Our target is a DUF3263 domain-containing protein from Micrococcales, and the sequence used here is: MRDDRANELTEQDRRILDFEQRAPVAVSRKEAAIRTEFGLTGPRYQQLLGWLIEKPGALAYAPMLVGRLLRLRDTRAEARSARSFGR

The starting binder is an antibody Fv: VH: EVQLVQSGAEVKKPGESLKISCKGSGYLFLVSPTGWVRQMPGKGLEWMGMIRPLTDRIRYSPSFQGQVTISADKSITTAYLQWSSLKASDTAMYYCARMLSEFSRDQLAPWGQGTLVTVSS VL: DIVMTQTPLSSPVTLGQPASISCRSSQSLLNEDGDSILSWLQQRPGQPPRLLIYKASNRISGVPDRFSGSGAGTDFTLKISRVEAEDVGVYYCMQLWSIPYTFGGGTKVEIK

The two are predicted to dock like this:
Amino acid sequence: MRDDRANELTEQDRRILDFEQRAPVAVSRKEAAIRTEFGLTGPRYQQLLGWLIEKPGALAYAPMLVGRLLRLRDTRAEARSARSFGR
Amino acid sequence: EVQLVQSGAEVKKPGESLKISCKGSGYLFLVSPTGWVRQMPGKGLEWMGMIRPLTDRIRYSPSFQGQVTISADKSITTAYLQWSSLKASDTAMYYCARMLSEFSRDQLAPWGQGTLVTVSS
Amino acid sequence: DIVMTQTPLSSPVTLGQPASISCRSSQSLLNEDGDSILSWLQQRPGQPPRLLIYKASNRISGVPDRFSGSGAGTDFTLKISRVEAEDVGVYYCMQLWSIPYTFGGGTKVEIK
């Protein structure tokens, strides 16, 4: 909906977006950094990030990052379809 | 107000082209996939495909791949469904809808009012 | 493609009595978070579909609490605790776990 308060990024939201832009490429190093910075497991962090990139504020705050992450999400959906068809 | 508003009913002949529209408002049109669904007279629902306007990523059901073209105009928050050569078997109601995915946390799932397409000679 | 099988095809019910609709998928709809990516839609006569339930059990705001969804993985149920006249229509399950997204065949709820 168009509730401005629902669209606002929390401080944690901004910390997550900032972290994602600088995050290590190596999965194990990224997961360790996530635990250090946020106290989160990798799966929990990914869940929060997944919700966050659909907020209007996230697109405004980090448009290139949000675009990249949504493209990756779309690629994952295609991978499910490819596995289904390839079976 | 969250809504999807579709273009009006069409009466066409076989072989004619057609482009119908679906305008979204009140939600993140660019980020959310817009899907197209066919309902043949007296039948159930069939997912045709969808587009995420921000990334211009288009996905078709295999049954509709090559049969229709899905597109969007981001500047006017509008998705389109298009045929180059209609067949009588294309007679159906066509809906657009916001596709809630496993990542959706809001409850905004509008469906358009539908566009009736009648193709007969 | 994931096949969605709905039963019954038709559910005539007495006003005020419950209705129960079953949906089975040909493969699991569970994602990595343990959510089942299954929606229930209502289509009243002459109207577009309307989302009632998402992720198997989450009722959309504004949908009466007499509607409830349950189940996980491959077996799902939509229940209407006390059917009202406005509940007449066709109900569809839909999986959004894998492209192509697919619907069940529909269940017509009608007052007898």

The site is largely helical. The VH loops cover hydrophobic Trp51, Pro56, Leu59 and Leu70 and pair with acidic Asp74 and Glu78, while the VL loops reach Gln47, Arg80, Ser81 and Phe85. Antibody residues carry a VH or VL label, unlabelled residues are the target's, and numbering is sequential along each chain. All structures and effects on binding are computed from a model's assessment of the interface, not measured. Each round builds on the baseline, the best design so far.

Round one changes VH leucine 28 to phenylalanine, VH threonine 55 to alanine and VH arginine 57 to serine. Predicted affinity falls. In the baseline, VH Leu28 rests on Pro56, VH Thr55 lies against Leu70 and Arg71 and hydrogen-bonds to Asp74, and VH Arg57 forms a salt bridge with Glu78. The variant cannot be placed reliably, so we can only infer that giving up those polar groups hurts.

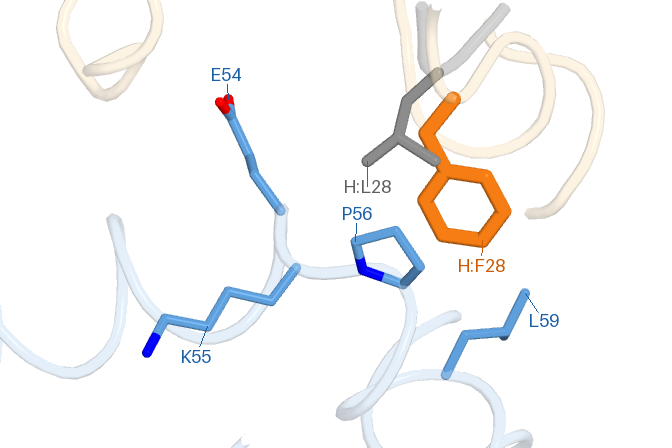
VH leucine 28 (gray) to phenylalanine (orange), with the target's Glu54, Lys55, Pro56 and Leu59 in blue. Here and below, any dashes link polar atoms that lie close in one sampled model; the text goes by what most predictions agree on, which may be fewer bonds.

Round two takes VH leucine 28 to isoleucine, VH threonine 55 to aspartate and VH arginine 59 to histidine. This is predicted to destabilize the complex severely. No dependable structure emerges, but VH Asp55 would put a negative charge beside Asp74, just as VH His59 removes a positive one nearby. Repulsion is a plausible cause.

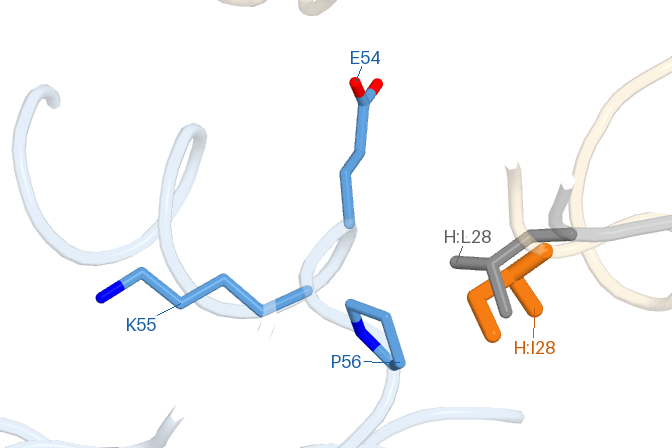
VH leucine 28 to isoleucine, near Glu54, Lys55 and Pro56.

In round three, the replacements are VH valine 31 to asparagine, VH arginine 52 to histidine and VH phenylalanine 103 to tyrosine, and predicted affinity drops. Originally VH Val31 touches Glu54 and Leu70, VH Arg52 pairs with Asp74, and VH Phe103 leans on Arg73. The new contacts are uncertain, though a shorter, mostly neutral histidine would struggle to maintain the salt bridge.

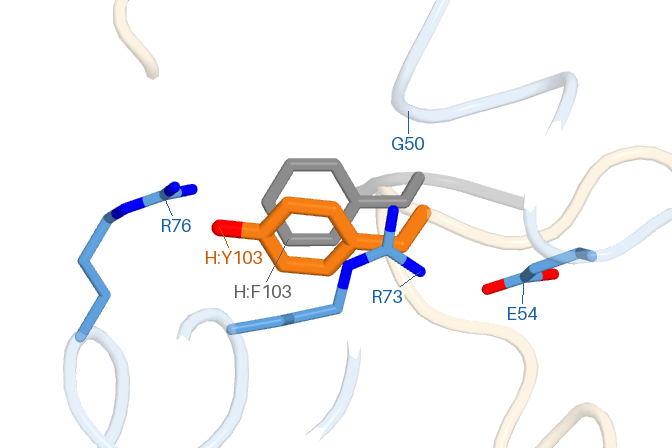
VH phenylalanine 103 to tyrosine, overlaid on the baseline pose beside Gly50, Glu54 and Arg73.

Round four combines VH arginine 52 to histidine, VH glutamate 102 to arginine and VL serine 98 to tyrosine. Predicted affinity falls sharply. The pairing with Asp74 is again at risk, and the VH Glu102 salt bridge to Arg80 could turn into repulsion between arginines. Without a trustworthy pose, we learn little about VL Tyr98, where serine only grazed the target.

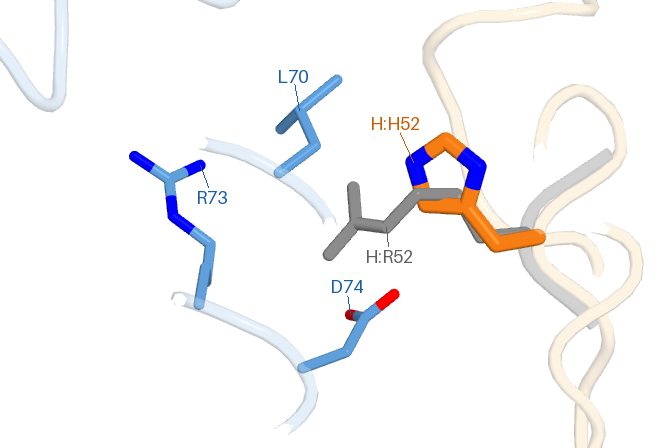
VH arginine 52 to histidine, overlaid on the baseline pose beside Leu70, Arg73 and Asp74.

Round five, with VH valine 31 to methionine, VH arginine 105 to valine and VL tryptophan 97 to tyrosine, is predicted to destabilize the complex. The baseline sets VH Arg105 against Trp51 and VL Trp97 against Arg80. Smaller side chains may cover these partners less well, but the variant's placement is too uncertain to tell.

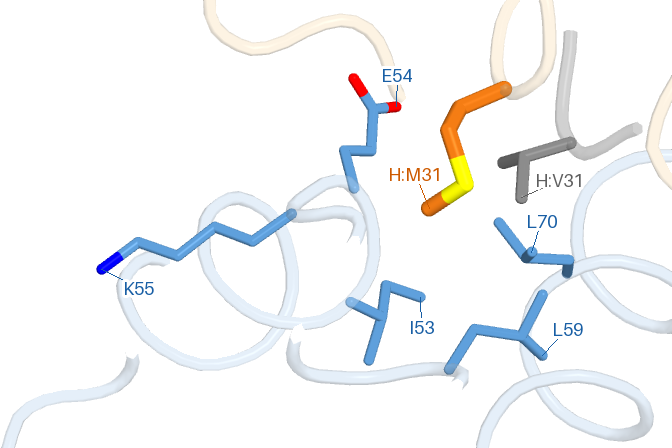
VH valine 31 to methionine, among Ile53, Glu54, Leu59 and Leu70.

Round six changes VH arginine 105 to phenylalanine and VL aspartate 33 to phenylalanine. Predicted affinity rises substantially. VH Phe105 trades Trp51 for Ala6 and Lys55. Where VL Asp33 met Gln47, the ring extends across Pro43, Gln46 and Gln47, and VL Ser98 also settles against Arg80. An aromatic face probably suits that uncharged patch better than a carboxylate, which is costly to bury, although neither replacement is tested alone. Both enter the baseline.

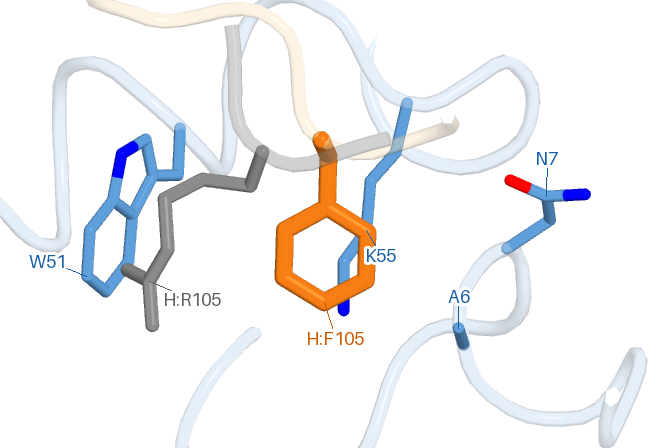
VH arginine 105 to phenylalanine, with Ala6, Asn7, Trp51 and Lys55.

Round seven brings VH arginine 57 to phenylalanine, VH phenylalanine 103 to histidine and VH aspartate 106 to asparagine. Together they are predicted to stabilize the complex, and all are carried forward. VH Phe57 stays against Asp74 but gives up the Glu78 salt bridge, which VH Arg59 takes over, leaving Asp74. VH His103 keeps Gly50 and Arg73 while losing Trp51, and neither VH Asp106 nor VH Asn106 makes a lasting contact. These exchanges do not clearly explain the gain.

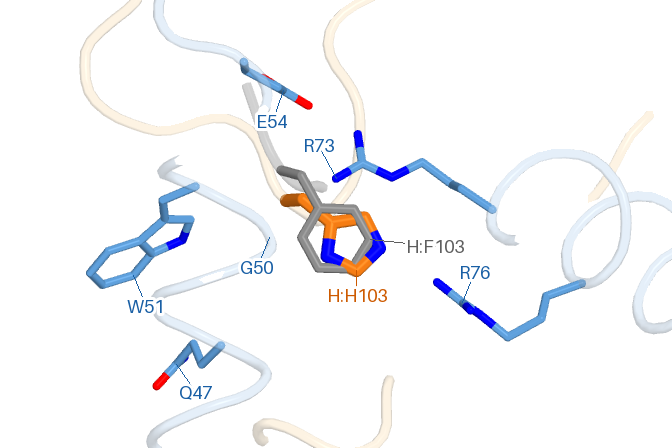
VH phenylalanine 103 to histidine, with Gly50, Trp51 and Arg73.

Round eight tries VH leucine 54 to valine, VH serine 104 to threonine and VL aspartate 35 to isoleucine. Predicted affinity falls steeply. VH Val54 rests on Leu59, and VL Ile35, like the aspartate, only brushes Gln47. However, VH Thr104 lacks the serine's hydrogen bond to Glu54, and VH Thr55 loses its hold on Leu70 and Asp74. Those losses may outweigh the contacts that VL gains elsewhere.

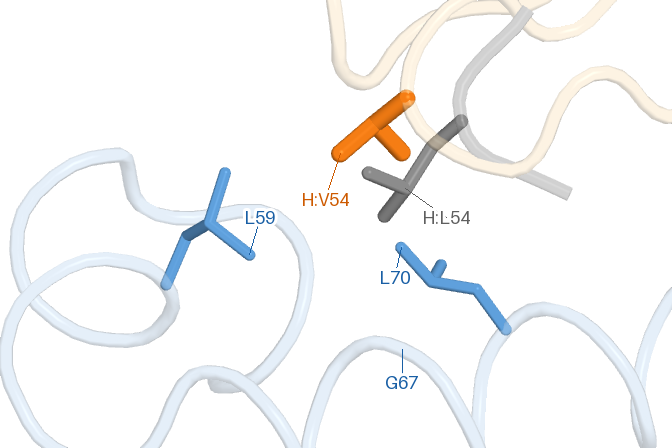
VH leucine 54 to valine, near Leu59, Gly67 and Leu70.

In round nine we have VH leucine 28 to proline, VH phenylalanine 57 to arginine and VL serine 98 to tyrosine. Predicted affinity is about unchanged, so the baseline stays. VH Pro28 keeps the Pro56 contact, VH Arg57 regains Glu78, and VL Tyr98 spreads over Arg80, Ser84 and Phe85. Packing around Leu59 grows too. Perhaps offsetting this, VH Thr55 lets go of Leu70 and Asp74, and VH Glu102 loses its bridge to Arg80.

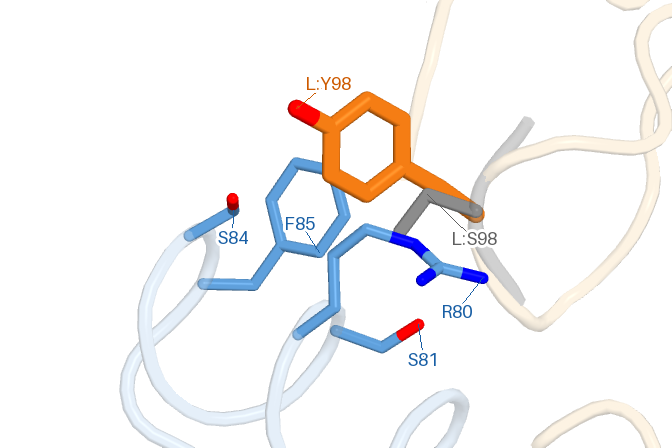
VL serine 98 to tyrosine, with Arg80, Ser81, Ser84 and Phe85.

Round ten takes VH tyrosine 27 to phenylalanine, VH arginine 52 to tryptophan and VH serine 101 to asparagine. The set is predicted to destabilize the complex greatly. VH Tyr27 has no steady partner, but VH Arg52 pairs with Asp74 and VH Ser101 hydrogen-bonds to Glu54. Bulky, neutral tryptophan cannot supply that charge pairing, a possible explanation given that no reliable pose is available.

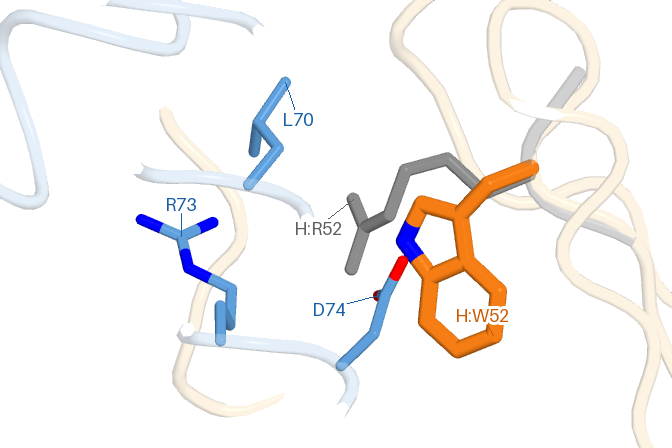
VH arginine 52 to tryptophan, overlaid on the baseline pose near Leu70, Arg73 and Asp74.

With round eleven's VH threonine 55 to serine, VL phenylalanine 33 to leucine and VL serine 98 to glutamate, predicted affinity falls a long way. The antibody shifts. VL Leu33 still reaches Gln47, and VL Glu98 hydrogen-bonds to the Ser81 backbone. VH Ser55 retains Arg71 but loses Leu70 and Asp74. Threonine's methyl group may both provide packing and orient the hydroxyl, though the VL replacements could share the blame.

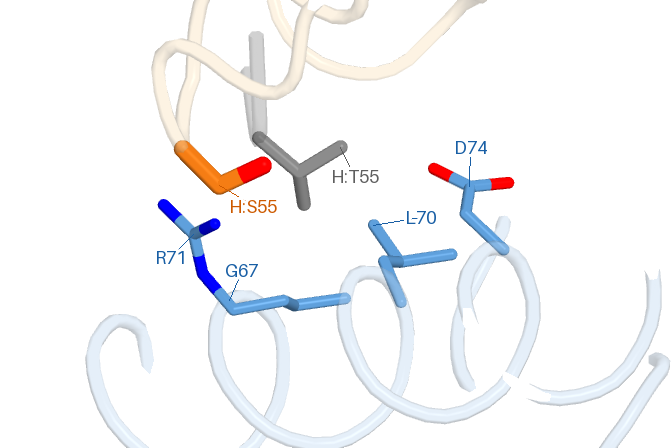
VH threonine 55 to serine, beside Leu70, Arg71 and Asp74.

Round twelve changes VH threonine 55 to tyrosine, VH serine 101 to lysine and VH serine 104 to tyrosine. A large destabilization is predicted. In a shifted pose, VH Tyr55 keeps the Asp74 hydrogen bond but leaves Leu70. The serines' bonds to Glu54 vanish, with VH Tyr104 lying on Trp51 and VH Lys101 approaching the like charge of Arg80. VH His103 also comes away from Gly50 and Arg73, suggesting that the loops cannot fit this much bulk in place.

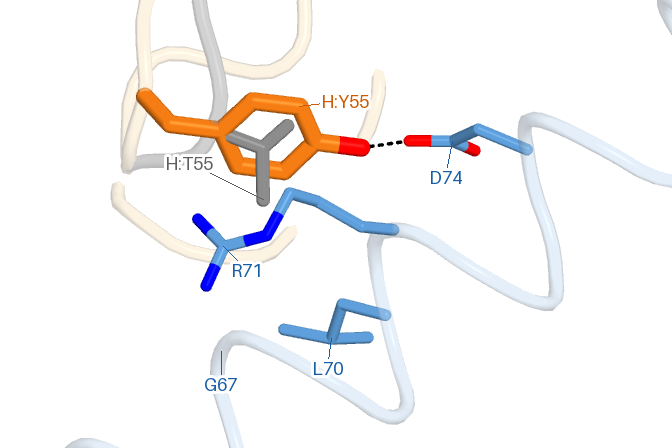
VH threonine 55 to tyrosine, beside Gly67, Leu70, Arg71 and Asp74.

Round thirteen combines VH leucine 28 to proline, VH histidine 103 to phenylalanine, VH phenylalanine 105 to arginine and VL serine 98 to tyrosine. Predicted affinity rises, and this becomes the baseline. VH Phe103 adds Gln47 to the histidine's contacts, while VH Arg105 lies on Trp51, as the phenylalanine by now does, despite nearby Arg44. As in round nine, VH Pro28 meets Pro56, VL Tyr98 covers Arg80, Ser84 and Phe85, Leu59 gains packing, and the VH Glu102 bridge goes. This time VH Thr55 keeps its contacts, which may let the added packing pay off.

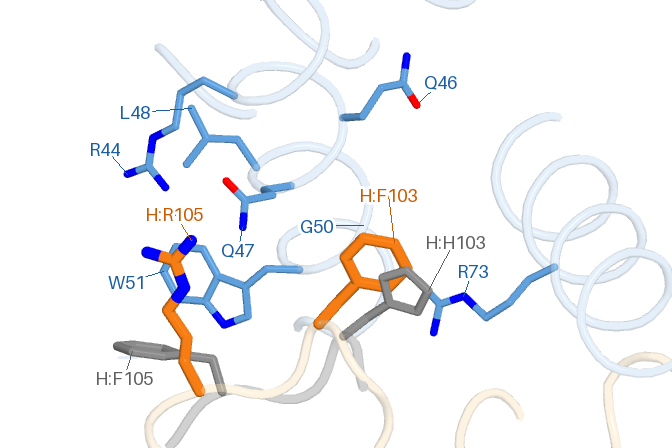
VH histidine 103 to phenylalanine and VH phenylalanine 105 to arginine, with Arg44, Gln47, Gly50, Trp51 and Arg73.

Round fourteen, VH leucine 54 to phenylalanine with VL glutamine 27 to leucine, leaves predicted affinity about level. VH Phe54 keeps Leu59 and adds Gly67, and VL Leu27 rests on Phe85, which the glutamine only skimmed. Extra hydrophobic contact here apparently buys little, and neither replacement is kept.

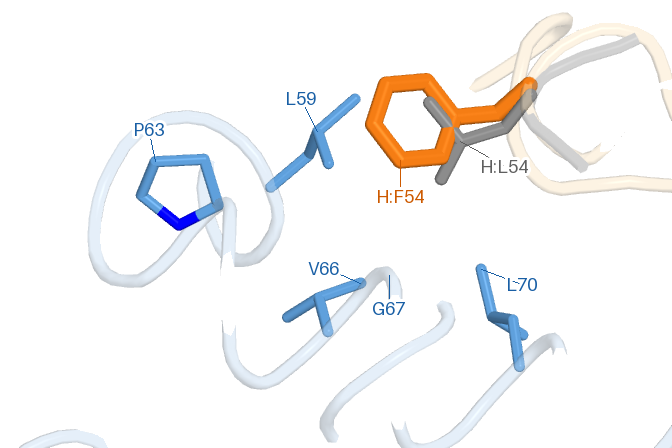
VH leucine 54 to phenylalanine, among Leu59, Val66, Gly67 and Leu70.

Round fifteen takes VH glycine 26 to lysine and VH serine 104 to glutamate. Predicted stability hardly moves, and the baseline stands. VH Lys26, like the glycine, finds no steady partner. VH Glu104 exchanges a hydrogen bond to Glu54 for a like-charge encounter, and VH Gln107 also loses its bond there. New packing of VH Phe103 on Trp51 may compensate, but the contacts do not fully explain this tolerance.

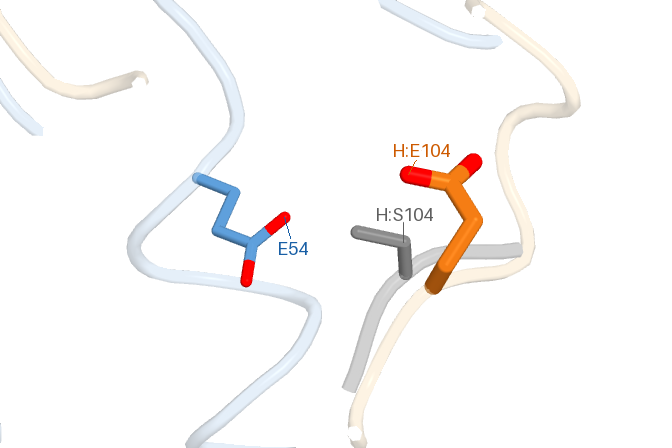
VH serine 104 to glutamate, next to Glu54.

Round sixteen changes VH threonine 55 to valine, VH serine 101 to glutamate, VH serine 104 to asparagine and VH arginine 105 to leucine. Predicted affinity falls. VH Val55, shaped like threonine but lacking the hydroxyl, holds only Arg71. VH Glu101 forfeits hydrogen bonds to Glu54 and Arg73, VH Asn104 moves from Glu54 to Trp51, and VH Leu105 disengages. Glu54 finds new partners in VH Ser32 and VH Arg52, seemingly without making up the loss.

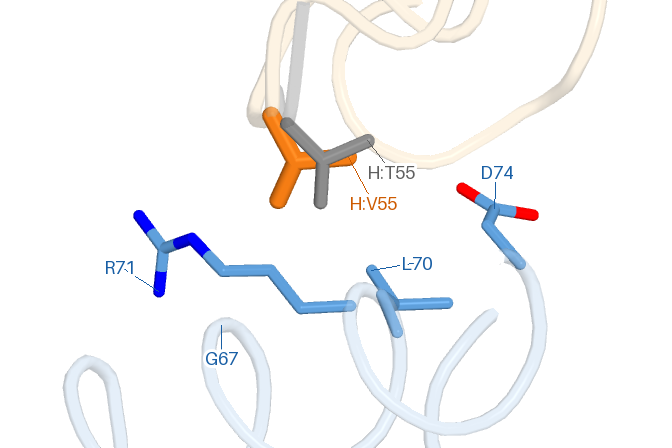
VH threonine 55 to valine, near Leu70, Arg71 and Asp74.

The best design overall comes from round thirteen: VH: EVQLVQSGAEVKKPGESLKISCKGSGYPFLVSPTGWVRQMPGKGLEWMGMIRPLTDFIRYSPSFQGQVTISADKSITTAYLQWSSLKASDTAMYYCARMLSEFSRNQLAPWGQGTLVTVSS VL: DIVMTQTPLSSPVTLGQPASISCRSSQSLLNEFGDSILSWLQQRPGQPPRLLIYKASNRISGVPDRFSGSGAGTDFTLKISRVEAEDVGVYYCMQLWYIPYTFGGGTKVEIK

It differs from the start by VH Pro28, VH Phe57, VH Asn106, VL Phe33 and VL Tyr98. Its interface is confidently modelled, and its predicted affinity is far higher.

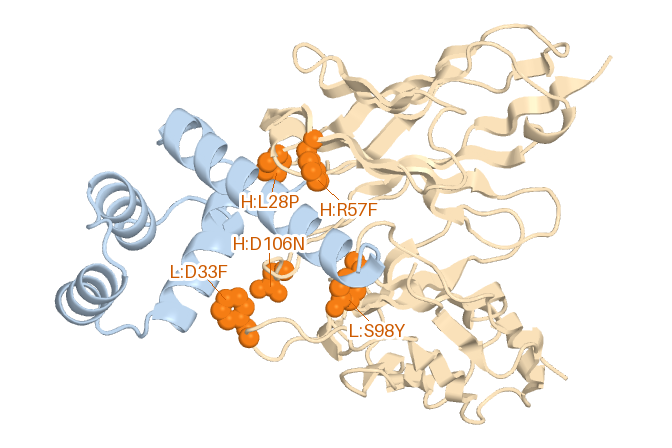
The whole final complex, with the target pale blue, the binder pale orange and side chains that differ from the start as orange spheres.

So what does this target want? Replacements always come in groups here, so individual preferences are inferences. Around Leu70 and Asp74, the predictions favor side chains that combine packing with a polar bond: long, positive VH Arg52 and branched, hydroxyl-bearing VH Thr55, with an arginine nearby for Glu78. They favor a small hydrogen-bonding residue, VH Ser101, beside Glu54, and nonpolar cover for Pro56 and Leu59. Rings complete the favored interface, with VH Phe103 over Gly50 and Arg73, VL Phe33 on Pro43 and Gln47, and VL Tyr98 along Arg80 and Phe85.

The predictions disfavor every variant that replaces VH Arg52, VH Thr55 or VH Ser101, and suggest avoiding acid beside Asp74 or positive charge beside Arg80. They tolerate losing the VH Glu102 salt bridge or the VH Ser104 hydrogen bond in some combinations, and they favor added hydrophobic packing only where the contacts at Leu70 and Asp74 survive.